The target was HxpB, a hexitol phosphatase from Gammaproteobacteria, and the sequence used may represent just one domain of it. The site spanned helices, strands and loops, mixing hydrophobic side chains with charged ones and with accessible backbone. The binder was an antibody Fv.

Target sequence: CCSEVSISPLFRWPNSVCHFMREAVALCKEQGLLVGLASASPLHMLEKVLTMFDLRDSFDALASAEKLPYSKPHPQVYLDCAAKLGVDPLTCVALEDSVNGMIASKAARMRSIVVPAPEAQNDPRFVLANVKLSSLTELTAKDLLG

Starting design: VH: QVQLQESGPGLVKPSETLSLTCTVSGFSLRGRRWHWVRQAPGKGLEWLGVINPNGYATYNTPFTSRLTISVDTSKNQFSLKLSSVTAADTAVYYCARVGSMPFDHWGQGTLVTVSS VL: EIVLTQSPDFQSVTPKEKVTITCRASQSIDSELHWYQQKPDQSPKLLIKHTSELVSGIPSRFSGSGSGTDFTLTINSLEAEDAATYYCQQYNQMPLTFGQGTKLEIK

Structure prediction before any mutation:
């Protein structure tokens, strides 16, 4: 199995998300999964932020929607990420914090794990996800492997 | 400290199968992609294919019918088999790891000559 | 398949001069291009990743630029040790492809 990790825009997550992302990626690597990042941010920004937090080597592919005609909820950024990883999207799981990101991942035919922002926890649209978590600290190998 | 080392016969007869093994030390094969690249004498670099941690491989188009890449996680090795070789397959063969998407760790390369 | 065409194929260069090598992609590859240096009988060595990011340990005389389809590797003051063959490589999509190479020699 291969996993694709997608976290919302870079500037919302540098503090606490960096810690949780490191743990989530470590769990994916323990399971033998590839890890990708699918984001609306420019590739150079993704590279810079991941390098700043010493996470760059943990990601096997970076995909940006910056220059795509349509961003999330269009699935293209997730499809691009899977192609760069050399995997079938059907074997992927996506981690998302937004409704648009969830929809994009499901449209790419991936499994979707959502960790909604605190203010969006009760949004009924998240029922589309395969798994809904209150925090990345709740993520388990079973959630990844499905 | 990640080291990659190719091993296998340096001479292969035409129509036979070229078989190489890359032994990885200092790092587990799990969670990374592992590549084969070759370079014919005096020529440029040619990407052959990649193996994912789950054993799924992707090959460059000209090689899809002749090339097999496999992994043995218990030995921390991945391998290349290229069938029905000809003199055009004479090259230095490199194994390589992708770190941060570039090929940042390469083996030393091993020359394989296809000759009668 | 994305074809990368380097220019020139070969160049003989005087030390201290500025050298420019170009790489043109057959379709847009955004900024997803790496540059490698290969000296005789050695494995390729990564010089520049992601178009313009200089790899740790590589001299600052090397730089990279470009986007879309046109990319440039620049050596601002050539030194004798820079005699090698240089390759661009795209990672925008599989299959991964390399340019044909540019060989630099010292006059």

All structures and outcomes here were computed, so better and worse refer to predictions, not measured affinities. Antibody residues are marked HC for the heavy chain or LC for the light chain, and are numbered sequentially along each. Every step was built on the running best and compared with it.

## Step 1: HC P53A

HC P53, in CDR-H2, rested against target L34. Changing it to alanine gave a poorer predicted binder, with no reliable placement on the target. The smaller, more flexible residue may have given up a hydrophobic contact that mattered in this version of the loop. The starting design remained the running best.

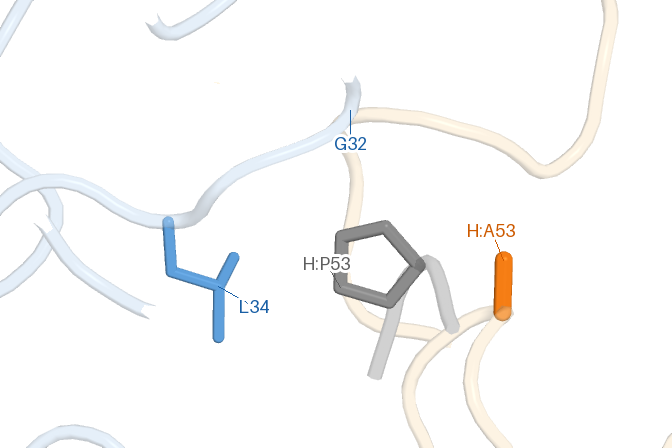
HC P53A is shown near target G32 and L34, with the old side chain in gray, the new one in orange and the target residues in blue. In every panel, a dashed line is a polar contact in that particular model; the description keeps to bonds found in a majority of the models.

## Step 2: HC G31L and R33Y

Both changes fell in CDR-H1. The backbone of HC G31 hydrogen-bonded to target K29, while HC R33 lay against target L34 and hydrogen-bonded to the backbone of D60, K84 and L85.

With leucine and tyrosine in their places, computed binding went down, and the pair was dropped. The pose was uncertain. Leucine may have restricted the loop, or tyrosine may have failed to replace arginine's hydrogen bonds.

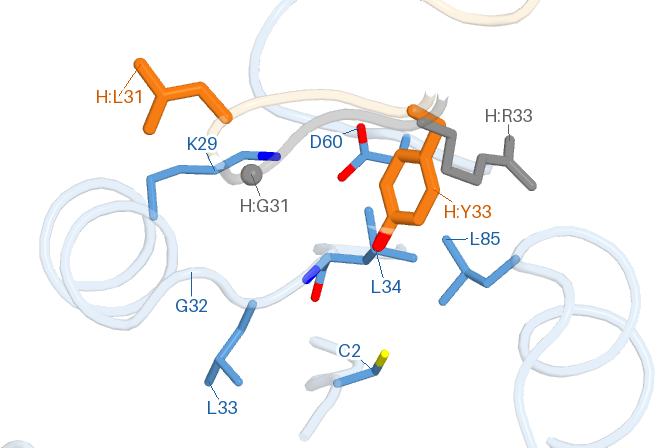
HC G31L and R33Y are laid onto the earlier design's pose, near target K29, G32, L34, D60 and L85.

## Step 3: HC N52V

HC N52 in CDR-H2, which hydrogen-bonded to the backbone of target G86, became valine. The variant was predicted to bind better and became the running best.

Valine nestled against target L34 and V87, while elsewhere HC S100 lost its packing with target R56. A compact nonpolar side chain probably suited these hydrophobic neighbours well enough to outweigh the lost hydrogen bond.

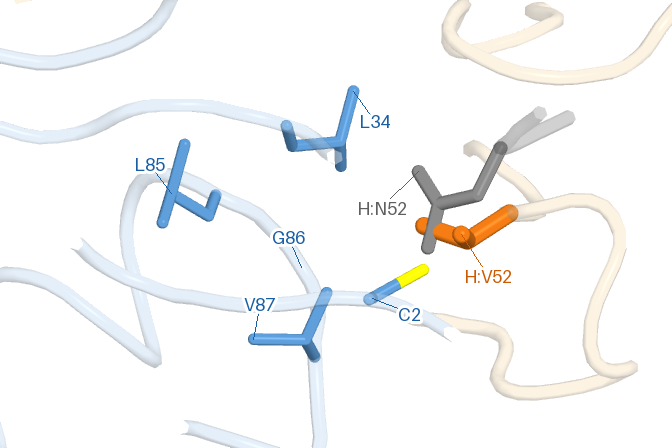
HC N52V is shown with target C2, L34, L85, G86 and V87.

## Step 4: LC N92W

In CDR-L3, tryptophan replaced LC N92, which only grazed target K84. The result was a large predicted loss, and asparagine stayed. No dependable pose emerged, but a plausible explanation is that the bulky indole ring had too little room.

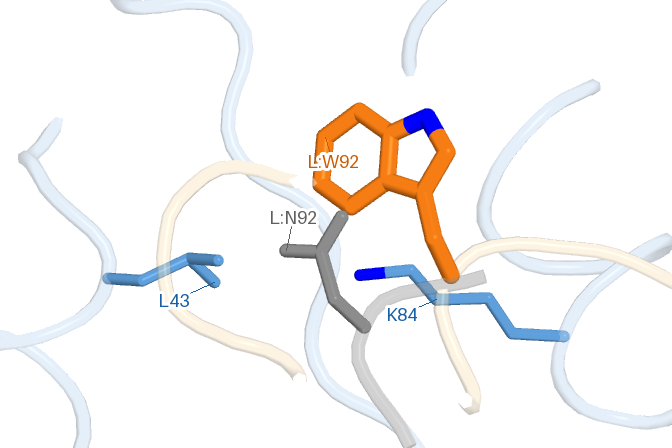
LC N92W is shown beside target L43 and K84.

## Step 5: LC S31T and M94Y

LC S31 in CDR-L1, which had no consistent target contact, became threonine. LC M94 in CDR-L3, which brushed target A83, K84 and G86, became tyrosine. Together the changes were predicted to stabilize the complex, and both were carried forward.

Threonine likewise found no regular partner, and tyrosine added only a light touch on target L85, against which HC R33 stopped packing. These contacts did not explain the gain.

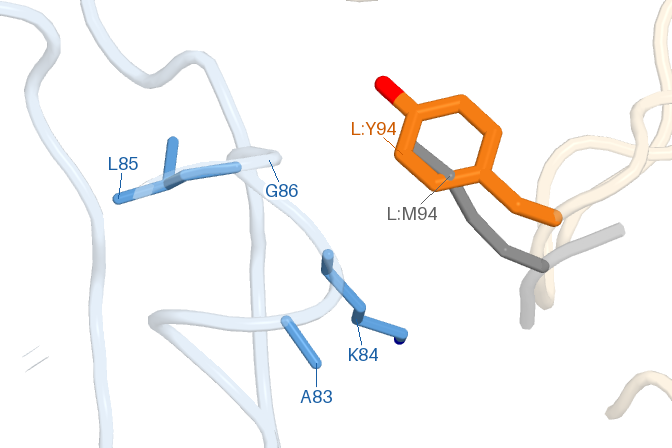
LC M94Y is shown with target A83, K84, L85 and G86.

## Step 6: HC R30Q, R33I and M101Y

Before these changes, HC R30 in CDR-H1 skimmed target G32, and HC M101 in CDR-H3 sat against target D60 and A61. HC R33 pressed on target L34 and D60 and hydrogen-bonded to the backbone of D60 and K84.

The variant was predicted to bind far worse and was set aside. Its position on the target was unresolved. Isoleucine's side chain cannot donate hydrogen bonds, which may have contributed, as may exchanging a pliable methionine for a rigid ring.

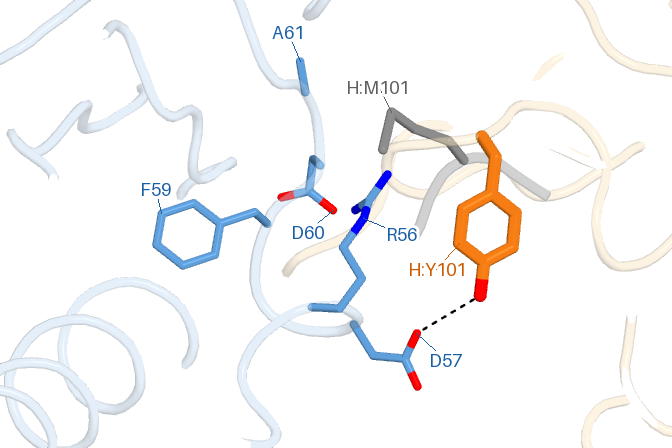
HC M101Y is shown with target R56, D57, F59, D60 and A61.

## Step 7: HC R33N and Y56H

Asparagine replaced HC R33, the partner of the target backbone at D60 and K84. Histidine replaced HC Y56 in CDR-H2, which lay against target V87 and D88.

Computed binding fell sharply, and neither change was kept. There was no trustworthy pose to inspect. Asparagine can donate hydrogen bonds but probably lacked the reach, and histidine may have covered target V87 less well.

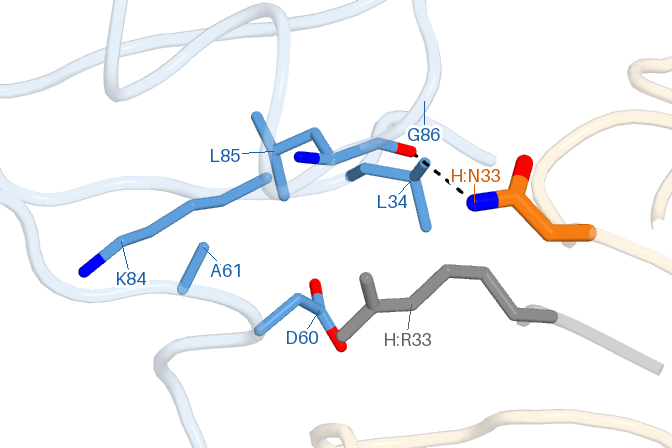
HC R33N is shown among target L34, D60, K84, L85 and G86.

## Step 8: HC R33T and LC K49E

This step put threonine in place of the backbone-binding HC R33, and glutamate in place of LC K49, a framework residue salt-bridged to target D57.

The pair was predicted to destabilize the complex severely, so the running best stood. Although the binding geometry was unclear, the charge reversal could have turned attraction to target D57 into repulsion, and threonine was probably too short to stand in for arginine.

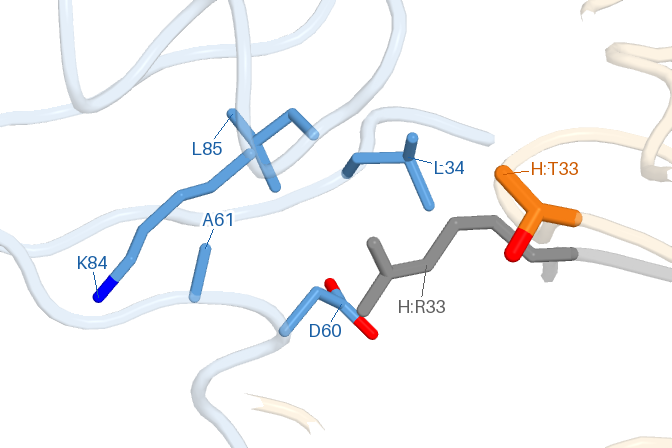
HC R33T is superimposed on the earlier design's pose, with target L34, D60, A61, K84 and L85.

## Step 9: HC R33K and LC H50I

HC R33, lying across target L34 and D60, became lysine. LC H50 in CDR-L2, which leaned on target E47 and R56 and hydrogen-bonded to R56, became isoleucine.

This was a far poorer predicted binder, without a settled pose, and it was discarded. Lysine kept the charge but lacked arginine's flat, hydrogen-bonding guanidinium group. That may have mattered, though losing histidine's polar ring could also account for the result.

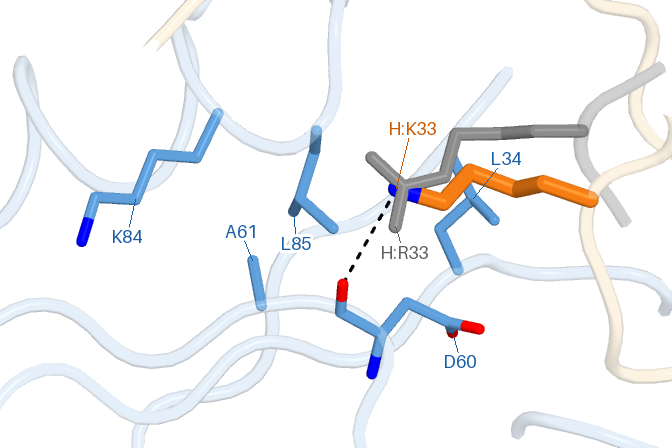
HC R33K is shown with target L34, D60, A61, K84 and L85.

## Step 10: HC R33V and LC D30E

Valine took the place of HC R33 opposite target L34 and D60. Glutamate took that of LC D30 in CDR-L1, which touched target L43 and formed a salt bridge with K67.

A steep predicted loss followed, leaving the running best unchanged. The variant could not be placed with any certainty. Valine offered no side-chain hydrogen bonds and seems the likelier cause, but the longer acid may also have fitted poorly.

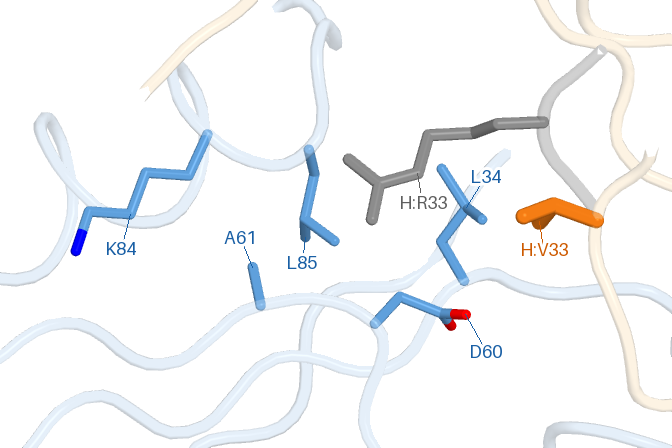
HC R33V is shown near target L34, D60, A61, K84 and L85.

## Step 11: HC R33H and LC H50R

Here an arginine and a histidine traded identities: HC R33, bonded to the target backbone at D60 and K84, and LC H50, bonded to target R56.

Computed binding went down a long way, and the swap was not retained. With no clear pose, the reasons are tentative. Histidine is shorter than arginine and mostly neutral, while the new LC arginine may have been repelled by target R56.

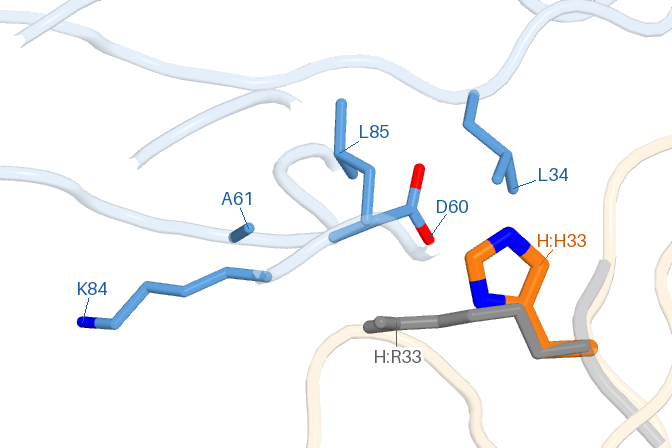
HC R33H is overlaid on the earlier design's pose, beside target L34, D60, A61, K84 and L85.

## Step 12: HC Y56N, HC M101Q and LC H50W

These changes involved HC Y56 on target V87 and D88, HC M101 on target D60 and A61, and LC H50 on target E47 and R56. The combination was predicted to bind much worse and was dropped.

HC N56 only brushed target G86, V87 and D88, and HC Q101 made just a glancing contact with target R56. LC W50 packed against target E47, R56 and L62 but lacked the hydrogen bond to R56. HC S100 also lost its packing with target D57. Tryptophan's added surface apparently could not offset these losses.

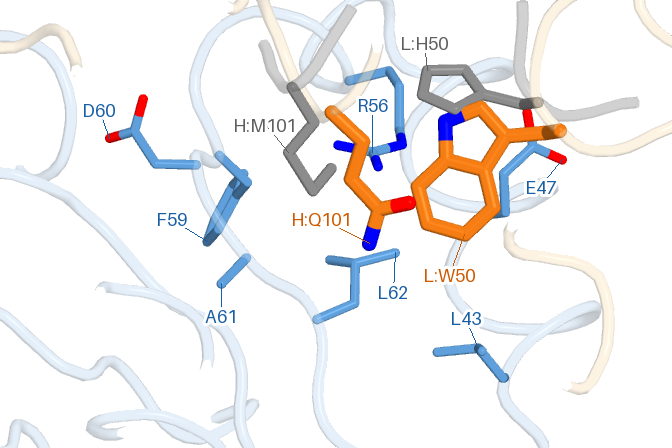
LC H50W and HC M101Q are shown with target E47, R56, D60, A61 and L62.

## Step 13: HC P53A and P102R

HC P53 became alanine and HC P102, in CDR-H3, became arginine. Neither proline had a persistent target contact in the running best. Computed binding went up, and both changes were kept.

HC R102 formed a salt bridge with target D57, while HC A53 had no regular partner. HC R33 regained packing with target L85, and HC V52 exchanged target L34 for C2. Meanwhile LC D30 lost its bridge to target K67, and LC E32 came near the like-charged target E47.

The new salt bridge is a plausible source of the gain, though it was not tested alone. Alanine may have been easier to accept than in step 1 because the proline it replaced no longer rested on target L34.

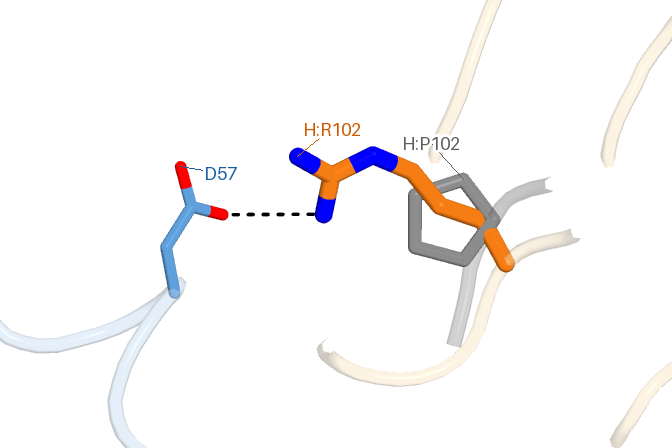
HC P102R is shown with target D57.

## Step 14: HC R32S, LC S28R and LC L96Y

Going into this step, HC R32 in CDR-H1 sat close to another positive residue, target K29. LC S28 in CDR-L1 lightly touched target K67, and LC L96 in CDR-L3 had no lasting target contact. The changes brought a large predicted gain and all joined the running best.

HC S32 grazed target L34, LC R28 lay near the like-charged target K67, and LC Y96 made no consistent contact. Hydrogen bonds appeared from HC R33 to the backbone of target L85 and from LC T31 to target E47, and LC D30 recovered its bridge to target K67. LC E32 was no longer close to target E47, and LC Y91 lost its hydrogen bond to that residue.

Relief of repulsion near target K29 and E47 may have outweighed the new like-charge pairing, but no single change can be credited.

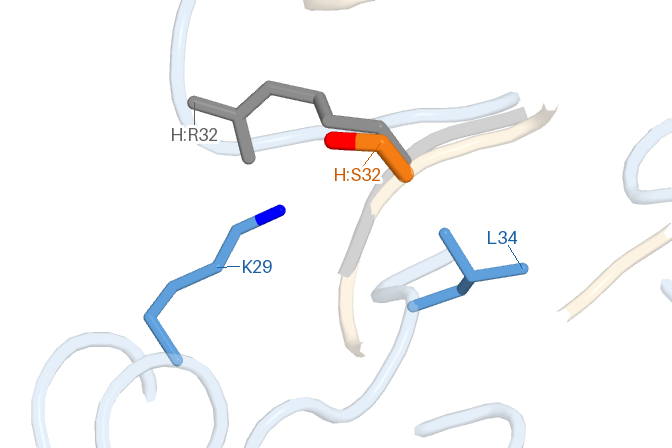
HC R32S is shown beside target K29 and L34.

## Step 15: HC V52E

HC V52, tucked against target C2 and V87, became glutamate. This was predicted to destabilize the complex greatly, so valine stayed. No reliable pose was found. Burying a charge among nonpolar groups is costly, and a preference for hydrophobic contact would fit both this result and valine's advantage over asparagine.

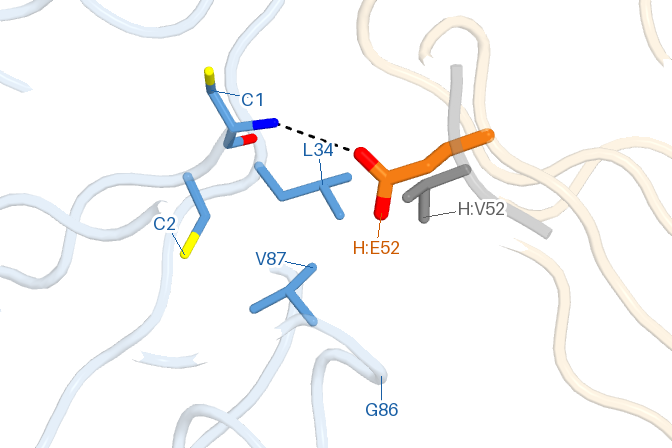
HC V52E is shown with target C1, C2, L34, G86 and V87.

## Step 16: LC N92A

LC N92, still in faint contact with target K84, became alanine. Computed binding was about the same, and the running best kept asparagine. Alanine touched target K84 just as lightly. Taken with step 4, this suggested that the amide contributed little and that tryptophan's problem was its size.

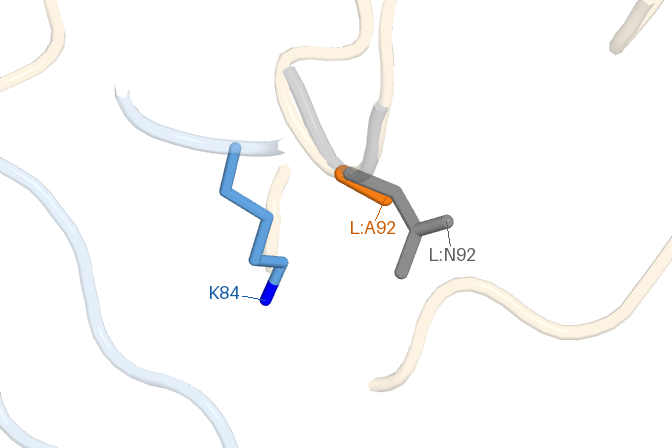
LC N92A is shown next to target K84.

## Step 17: HC S32R, R33S and N54F

HC S32 skimmed target L34, and HC N54 in CDR-H2 skimmed target C2 and T91. HC R33 lay against target L34, D60 and L85 and hydrogen-bonded to the backbone of D60, K84 and L85.

Changing all three produced a far poorer predicted binder, which was not kept. Its pose was indeterminate. Serine probably could not reach arginine's backbone partners, HC R32 may have revived the repulsion with target K29, and phenylalanine may have added crowding.

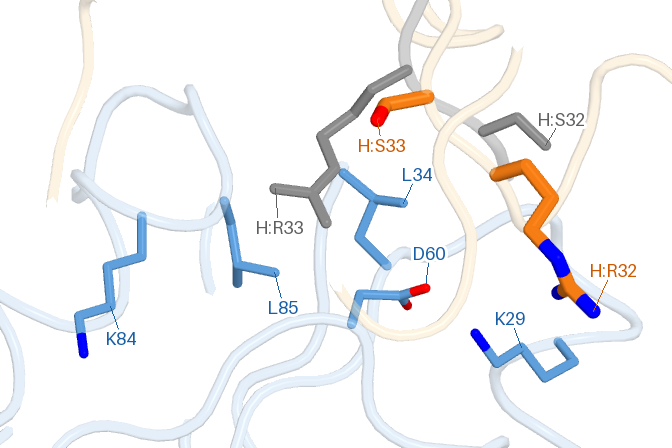
HC R33S and S32R are shown with target K29, L34, D60, K84 and L85.

## The overall best

The design from step 14 was the overall best, predicted to bind far better than the start and with a confidently modelled interface. It carried HC R32S, N52V, P53A and P102R, together with LC S28R, S31T, M94Y and L96Y.

Final design: VH: QVQLQESGPGLVKPSETLSLTCTVSGFSLRGSRWHWVRQAPGKGLEWLGVIVANGYATYNTPFTSRLTISVDTSKNQFSLKLSSVTAADTAVYYCARVGSMRFDHWGQGTLVTVSS VL: EIVLTQSPDFQSVTPKEKVTITCRASQRIDTELHWYQQKPDQSPKLLIKHTSELVSGIPSRFSGSGSGTDFTLTINSLEAEDAATYYCQQYNQYPYTFGQGTKLEIK

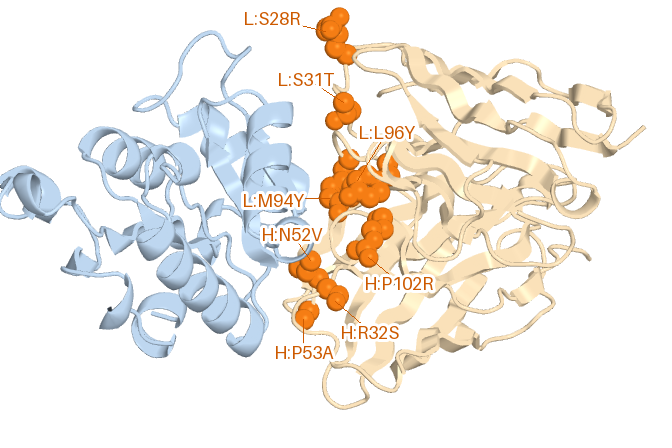
The whole final complex is shown with the target in pale blue, the binder in pale orange and the side chains that differ from the start as orange spheres.

## What this target wants from a binder

The predictions favored arginine at HC 33, reaching the target backbone at D60, K84 and L85. Every variant that replaced it fared worse, although each also carried other changes. Around it they favored hydrophobic packing: a compact valine at HC 52 against target C2 and V87, tyrosine at HC 56 over target G86 to D88, and methionine at HC 101 along target F59 to L62. Of these, only HC 52 was tested alone.

The light chain's favored residues were largely polar or charged. LC D30, E32 and K49 paired with target K67, K84 and D57 respectively, while LC T31 and H50 hydrogen-bonded to target E47 and R56. Serine at HC 32 and arginine at HC 102 each belonged to a favored combination, though the latter's salt bridge was not among the final model's main contacts.

The predictions argued against a negative charge at HC 52 and a bulky ring at LC 92. Less directly, they argued against a positive residue at HC 32 beside target K29, an acid at LC 49 facing target D57, and any replacement of LC H50 or HC R33.